# Changing a minibinder against a Burkholderia DUF2218 protein

The target is a DUF2218 domain-containing protein from Burkholderia.

Target sequence: MTIRIEPGDKREIAETLGRYFEARSIPFHIEEHPADVLHIGFHADGHPAAVTVTFDEDAFAAFAQWDIEQKRLALRRLADEFAEMMAQRSPTAHAGDLHINRF

Starting binder sequence: SNYSGLSSEEQVEFFREMGKAYVESIVENDAEDTAKDAVNFARNMFGYYEKEAALVFLETIKSELKKKDLSPEKRKIAARMLKELIKIYKEKNQ

This is the structural model for those sequences.
């Protein structure tokens, strides 16, 4: 359960994604490489798996302009959307790409 | 915490597990779909983890494929997959 992203908006976004795995007691790691791309490795249903999360350029710019309450609501929607996407993954898939265009 | 999150040994073990899983999936599932999934994994992951872990992934796939009794069609798909994975490794770790 490892997230190494500098304090700020991206770290809050990564921690929000990490809470999905923490809530389910799933070991995971998250890395940012390159900028604005998150790689998540974990185990699903006895299988090793990885998900790459990408963002539209406008998503971070919009998020950065919001106040604290707007950001908190956006992170809540992100958590719900991520959980839905993860629930829809094929049980036999080992790699996945998830794209977040707006919070 | 660290963004590599995993020690060198943990990275190697994760990639070894992934390599074994992909070969098992070629046997058990659609080989073309499995090959595409494995190539996508390499495109997303190679260059961002230690290159030694990526090498273990390739060597594990090669070793596990030798152990399987594959149809000629699946063997051809697997060979093409491995060629593409090696190409990605070279592109990402130069």

All structures and effects on binding described here are computed predictions, not measurements.

## Mutant 1

Tyr3His + Met18Leu + Ala21Asn gives a large predicted loss against the starting design. In that design, the binder's loop residue Tyr3 lies against target Ile3, Ile5 and Glu31 and hydrogen-bonds to the nearby backbone. In binder helix 1, Met18 touches target Pro48, Ala49 and His94, and Ala21 meets the same proline. The mutant cannot be placed reliably on the target. A polar asparagine may suit the proline ring poorly, but the three effects cannot be separated.

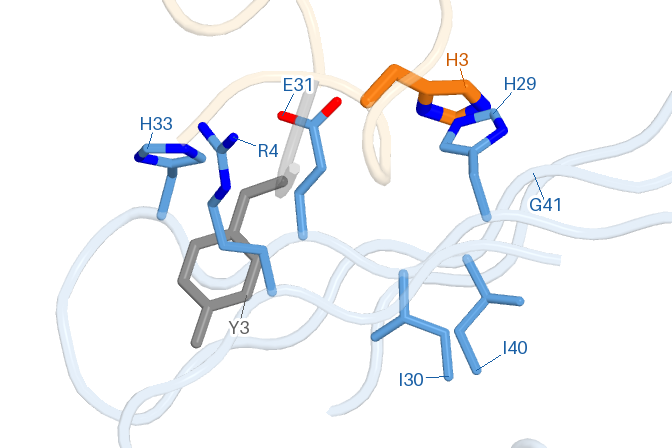
Tyr3His overlaid on the earlier pose near target Arg4, His29 and Glu31, with the old side chain gray, the new one orange and target residues blue. Only one of the repeated predictions is pictured each time, with dashes for its possible hydrogen bonds; some don't hold up in repeat predictions, and the text doesn't count them.

## Mutant 2

Tyr3His + Asp37Asn is strongly disfavored by the calculation. Asp37, in binder helix 2, hydrogen-bonds to the backbone of target His94 and Ala95. Asparagine has a similar shape but no charge, and generally accepts such bonds less strongly. No dependable complex emerges, and the shorter ring at binder position 3 could equally be responsible.

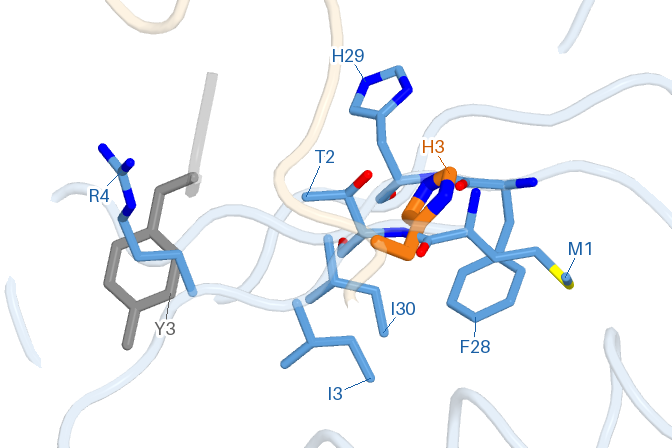
Tyr3His overlaid on the earlier pose, near target Ile3, Arg4 and Phe28.

## Mutant 3

With Asp37Leu + Phe41Tyr + Tyr49Ala, predicted binding is greatly reduced. Leucine cannot reproduce the side-chain hydrogen bonds of binder Asp37, tyrosine adds a hydroxyl to the ring resting on target Ala50, and alanine removes a loop ring that reaches target Glu31. Any of these could explain why the mutant has no well-defined position.

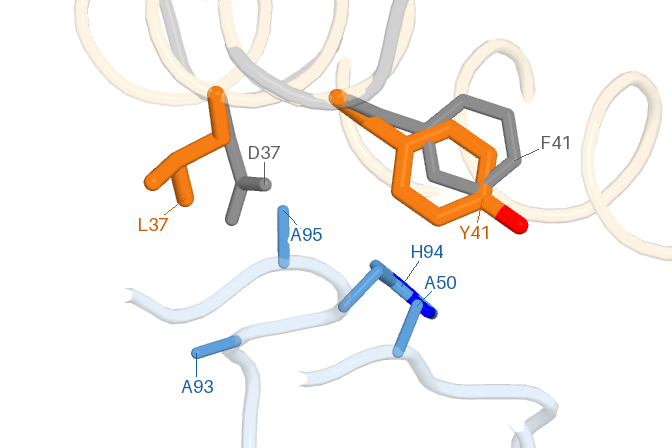
Asp37Leu and Phe41Tyr overlaid on the earlier pose, with target Ala50, His94 and Ala95.

## Mutant 4

Asn44Asp + Met45Trp yields a predicted gain and becomes the running best. Both positions lie in binder helix 2. Where methionine touches only target His39, tryptophan also covers target Ile40 and Ala50 and hydrogen-bonds to target Thr52. Its broad ring and NH donor appear well suited to this strand surface.

Binder Asp44 keeps the bond to target Thr52 and adds a backbone hydrogen bond to target His39, but trades its bond with target Asp97 for a close approach of like charges. Binder Tyr49 gains a bond to target Glu31. The credit belongs to the two changes jointly.

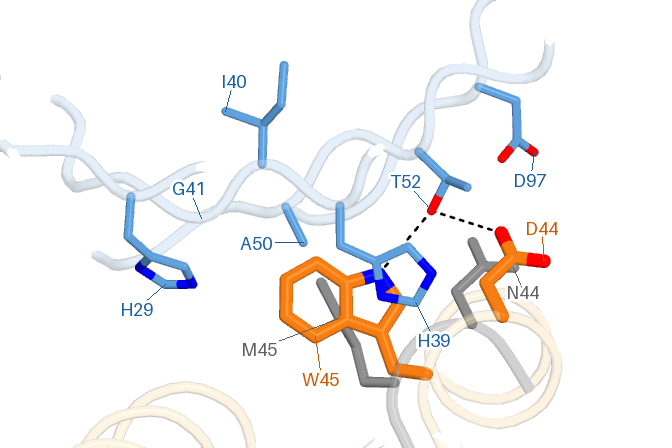
Asn44Asp and Met45Trp with target His39, Ile40, Ala50, Thr52 and Asp97.

## Mutant 5

Leu6Lys is far inferior to the running best by the score. Leu6, in the binder's N-terminal loop, rests against target His29 and Glu31 and forms a backbone hydrogen bond with the latter. Although lysine might seem a good partner for glutamate, the mutant's placement becomes uncertain, suggesting that nonpolar packing matters more here.

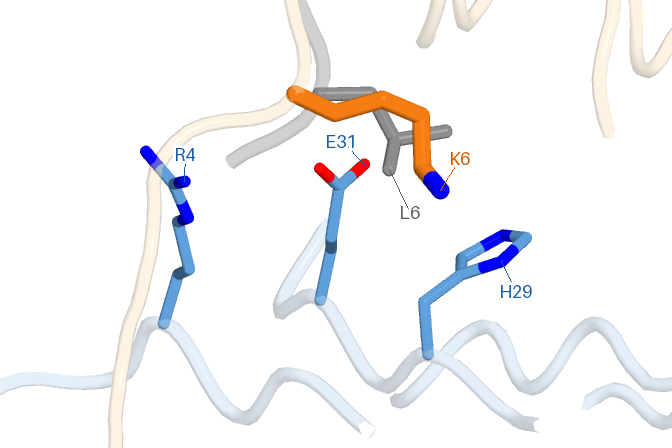
Leu6Lys overlaid on the earlier pose, beside target Arg4, His29 and Glu31.

## Mutant 6

A large predicted loss follows from Phe14Ile. In binder helix 1, Phe14 lies over target His29 and Gly41. Glycine leaves the strand backbone open to a flat ring, which a shorter, branched isoleucine probably cannot replace. This change alone leaves no trustworthy binding arrangement.

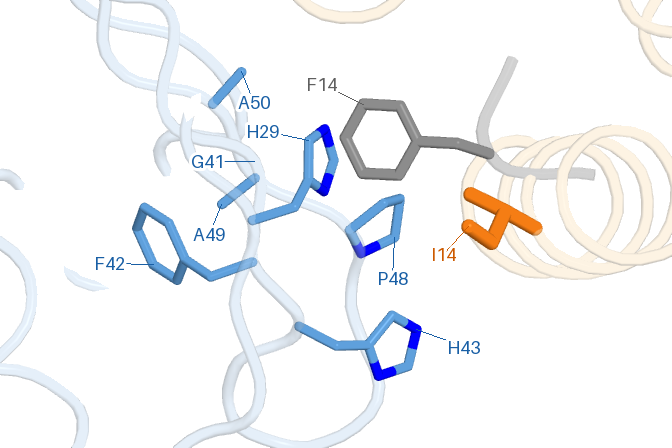
Phe14Ile with target His29, Gly41 and Pro48.

## Mutant 7

Asn2His is favored by the calculation and joins the running best. The asparagine, in the binder's N-terminal loop, has no persistent target partner, and histidine only grazes target Phe28. Elsewhere, binder Tyr49 gains a hydrogen bond to target His33, while binder Tyr48 loses contact with target Pro34. The histidine's own contact hardly explains the gain, which may be indirect.

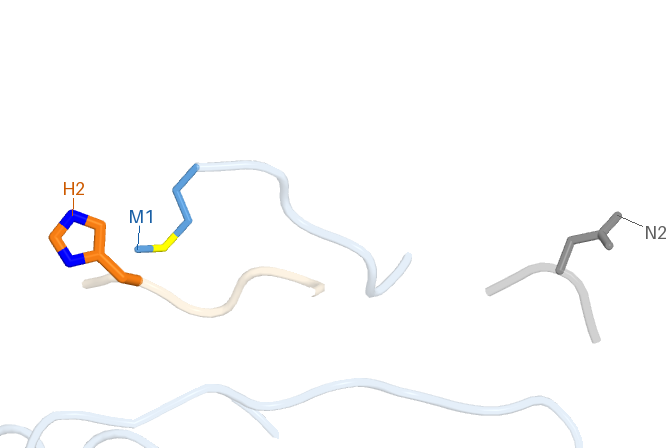
Asn2His near target Met1, with the old binder overlaid on the new pose.

## Mutant 8

Predicted binding is sharply reduced by Glu17Met + Trp45Gln. Binder Glu17, in helix 1, hydrogen-bonds to target His43 and touches target Pro48, and methionine gives up that polar group. Glutamine could in principle still bond to target Thr52, but lacks the ring that spans target His39, Ile40 and Ala50. The modelled complex is too uncertain to show which loss matters more.

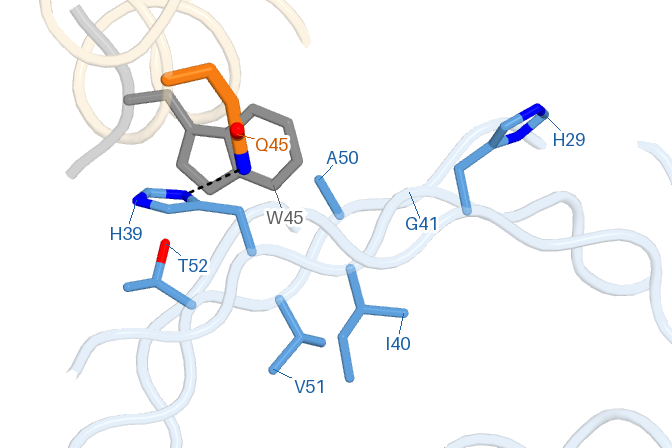
Trp45Gln with target His39, Ile40, Ala50 and Thr52.

## Mutant 9

The calculation strongly disfavors Tyr22Thr. Binder Tyr22 extends from helix 1 to lean on target His94, whereas the mutant has no reliable placement. Threonine is small, polar and a poor helix former, so it may supply too little packing surface or unsettle the helix.

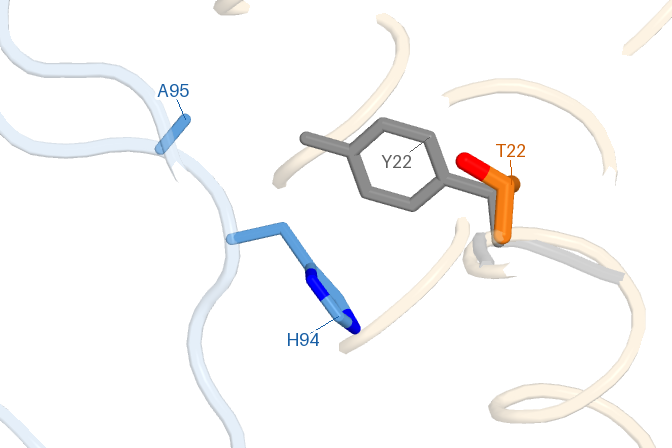
Tyr22Thr overlaid on the earlier pose, beside target His94 and Ala95.

## Mutant 10

Tyr3Lys is inferior by the score. In the running best, binder Tyr3 occupies a different site than at the start, nestling between the target's helix (Ala14, Glu15, Gly18) and strand (Phe28, Ile30) and hydrogen-bonding to target Glu22. Lysine makes no lasting contact despite the glutamates, so the site seems to prefer a hydroxyl-bearing ring to a flexible cation. Binder Tyr48 regains target Pro34, which does not compensate.

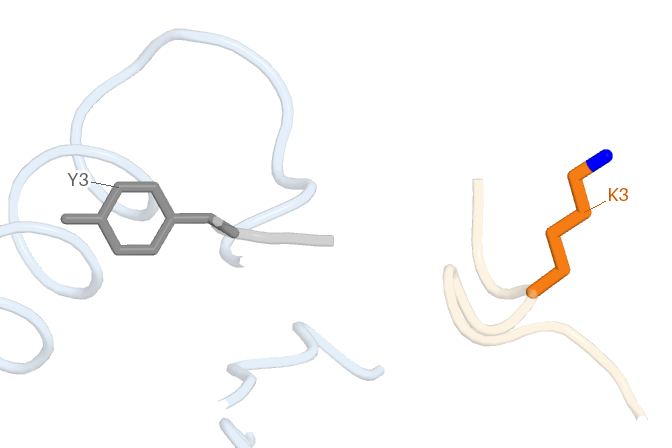
Tyr3Lys with the old binder overlaid on the new pose and no target residue near enough to draw.

## Mutant 11

Tyr22Phe + Tyr48Lys produces a large predicted loss. The first change removes only a hydroxyl from the ring beside target His94. The second replaces a loop ring lying against target His33 and His39 with a charged chain. That is the greater chemical disturbance, but with both present and no credible complex, neither can be singled out.

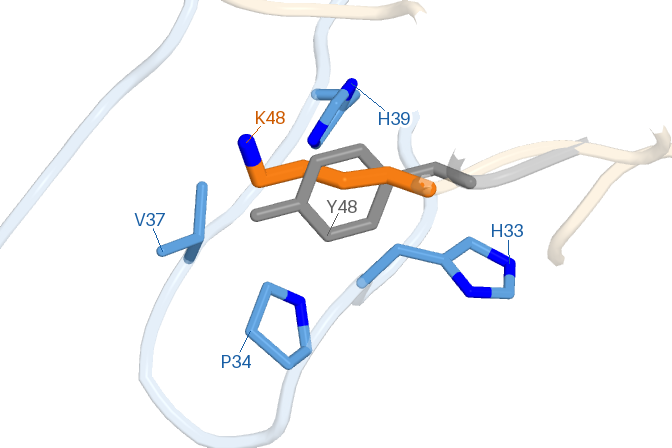
Tyr48Lys with target His33, Pro34, Val37 and His39.

## Mutant 12

Ser1Asp + Phe14Leu + Tyr48Gly is heavily disfavored by the calculation. Binder Ser1 has no stable target contact, but the other changes strip the aromatic rings that cover target His29 and Gly41, and target His33 and His39. The mutant's position is unresolved. This agrees with mutant 6 on the value of binder Phe14, without independently establishing it.

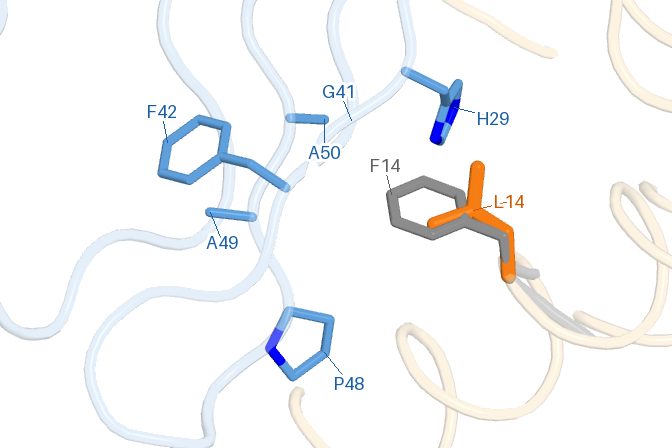
Phe14Leu overlaid on the earlier pose, near target His29, Gly41 and Pro48.

## Mutant 13

For Tyr3Arg + Leu6Ser, predicted binding is much reduced. Arginine replaces the ring lodged between the target's helix and strand, while serine removes most of the nonpolar surface facing target His29. No convincing complex remains. Mutants 5 and 10 show that each position is sensitive alone, so both may contribute.

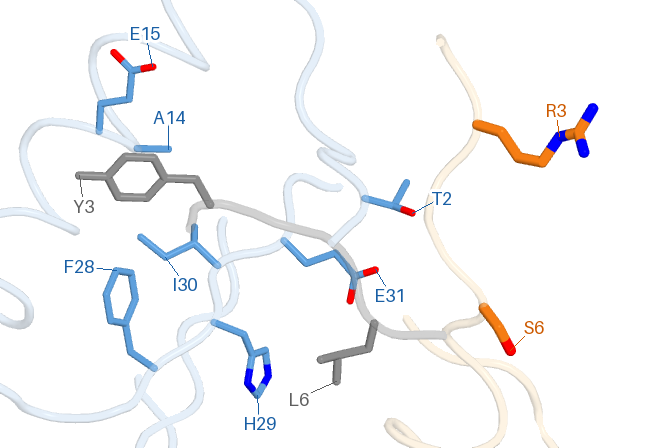
Tyr3Arg and Leu6Ser overlaid on the earlier pose, with target Ala14, Phe28, His29 and Glu31.

## Mutant 14

Gly5Leu is far inferior by the score. Binder Gly5 only brushes target Arg4, Ile30 and Glu31. Leucine makes fuller contact, lying against target Thr2, Arg4 and Glu31 with a backbone hydrogen bond to the glutamate, yet binder Asp37 loses its packing against target His94. The local contacts do not explain the loss, though added bulk in this loop may shift the binder as a whole.

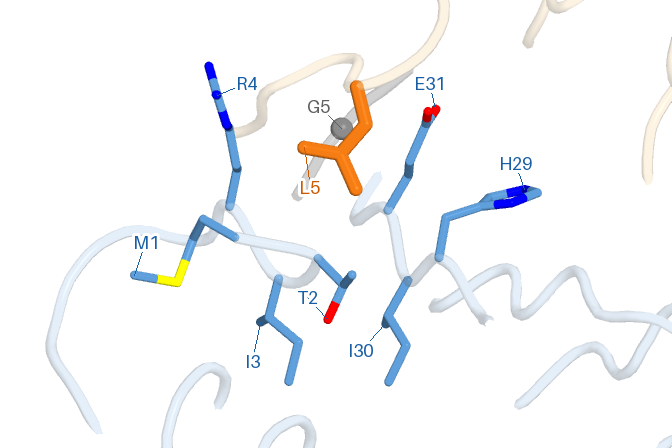
Gly5Leu with target Thr2, Arg4, Ile30 and Glu31.

## Mutant 15

Predicted binding is improved by Ser4Gly + Gly5Pro + Tyr22Ile, and all three changes enter the running best. Binder Ser4 merely skims target Arg4, whereas Gly4 forms a main-chain hydrogen bond with the backbone of target Ile30. Binder Pro5 lightly touches target Glu31. A flexible glycine next to a rigid proline may help the loop follow the target strand.

Binder Ile22 preserves the contact with target His94, so an aromatic ring is not essential in this setting. Binder Asp37 loses its bond to the backbone of target Ala95. No single change can be credited with the gain.

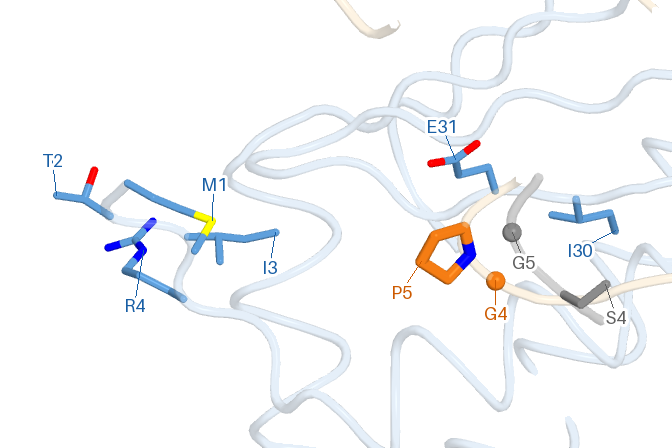
Ser4Gly and Gly5Pro with target Arg4, Ile30 and Glu31.

## Mutant 16

Tyr3Met + Glu17Leu + Asn40His brings a predicted loss. Methionine leaves the tyrosine's site for glancing contacts near the target's N terminus, and binder Leu17 only grazes target His43 and Pro48. In binder helix 2, His40 improves on asparagine's faint contact, meeting target Ala95, Gly96 and Asp97 and hydrogen-bonding to the aspartate.

Meanwhile, target Thr52 loses packing from binder Asp44 and its bond with binder Trp45, and binder Tyr49 trades a bond to target His33 for one to target Glu31. The losses apparently outweigh the additions.

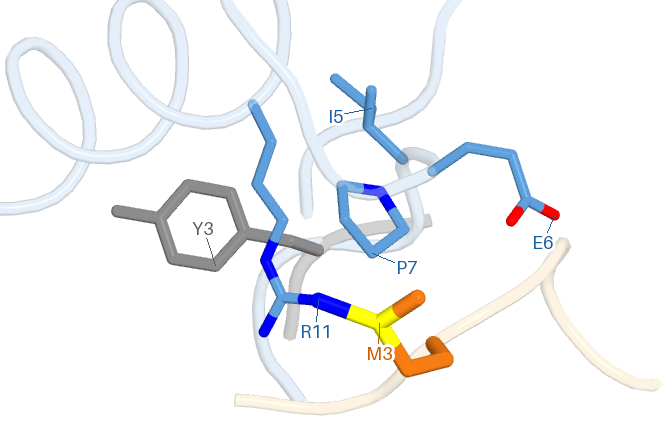
Tyr3Met near target Ile5, Glu6, Pro7 and Arg11, with the old binder overlaid on the new pose.

## Mutant 17

Tyr49Leu greatly reduces predicted binding. From the loop after binder helix 2, Tyr49 contacts target Glu31, His33 and His39 and hydrogen-bonds to both histidines. Leucine holds none of these contacts, and binder Asp37 also loses its packing against target His94 and Ala95. This polar patch probably needs tyrosine's reach, ring or hydroxyl, which leucine lacks.

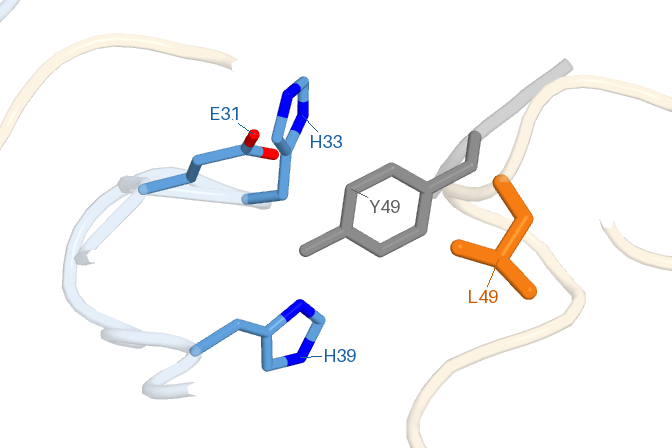
Tyr49Leu with target Glu31, His33 and His39.

## Mutant 18

Asp33Ala + Asn40Leu leaves predicted binding essentially unchanged, and neither change is kept. In binder helix 2, position 33 has no consistent target contact with either side chain. Binder Leu40 settles against target Ala95, Gly96 and Asp97, where asparagine scarcely reaches the alanine. As in mutant 16, extra contact here comes with no net benefit.

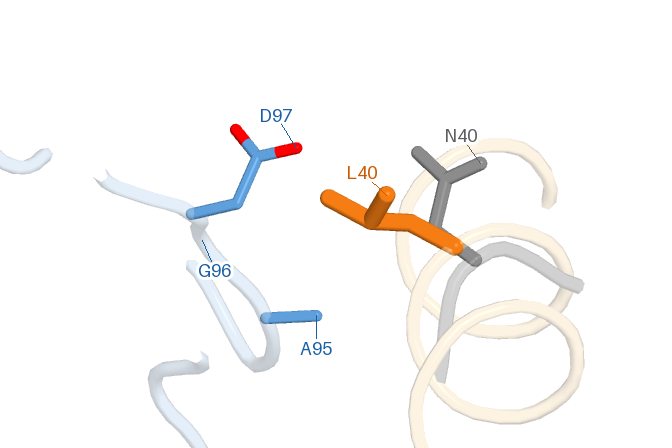
Asn40Leu with target Ala95, Gly96 and Asp97.

## Mutant 19

Leu6Gly + Trp45Phe + Asn93Leu is strongly disfavored by the calculation. Glycine removes the side chain facing target His29, and phenylalanine offers a smaller ring with no donor for target Thr52. Binder Asn93, in helix 4, has no regular target partner, so the first two changes are the likelier causes, although the mutant cannot be positioned with confidence.

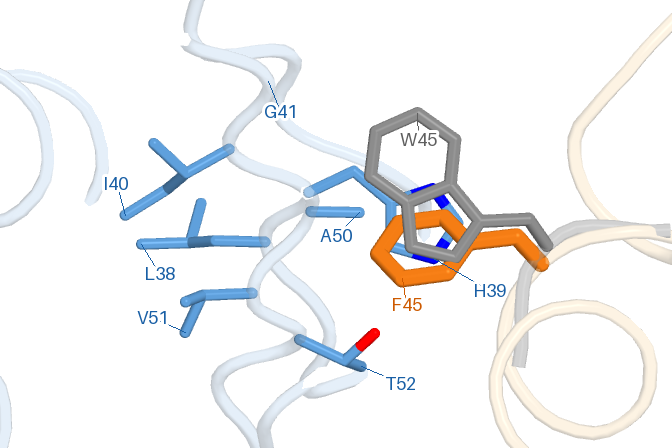
Trp45Phe overlaid on the earlier pose, with target His39, Ile40, Ala50 and Thr52.

## The final design and what the target wants

The overall best is mutant 15, which carries Asn2His + Ser4Gly + Gly5Pro + Tyr22Ile + Asn44Asp + Met45Trp. It is far superior to the starting design by the score, and its interface is predicted with confidence.

Final binder sequence: SHYGPLSSEEQVEFFREMGKAIVESIVENDAEDTAKDAVNFARDWFGYYEKEAALVFLETIKSELKKKDLSPEKRKIAARMLKELIKIYKEKNQ

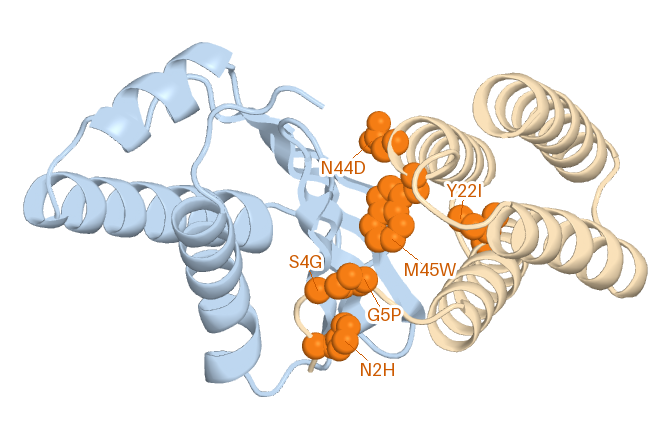
The final complex, with the target pale blue, the binder pale orange and side chains that differ from the start as orange spheres.

The predictions favor an N-terminal binder loop that hydrogen-bonds through its backbone, at positions 2, 4 and 6, to target Ile30 and Glu31. They favor tyrosine at binder position 3, between the target's helix and strand, and a nonpolar leucine at position 6, against target His29. Histidine at 2 and glycine and proline at 4 and 5 complete the preferred loop.

Across the target's strands, the calculation prefers aromatic side chains: binder Phe14 over target Gly41, binder Tyr49 at target His33 and His39, and binder Trp45, together with Asp44, at target Thr52. Binder Asp37, which bonds to the backbone of target His94, and binder Met18, Phe41 and Tyr48 also appear worth keeping, though they are changed only in combinations. Beside target His94, binder position 22 accommodates tyrosine or, in the final combination, isoleucine, but threonine is disfavored.

The predictions argue against lysine at binder positions 3 and 6, a bulky leucine at 5, and aliphatic replacements for the rings at 14 and 49. Added contacts alone, as at binder positions 5 and 40, do not ensure a predicted gain.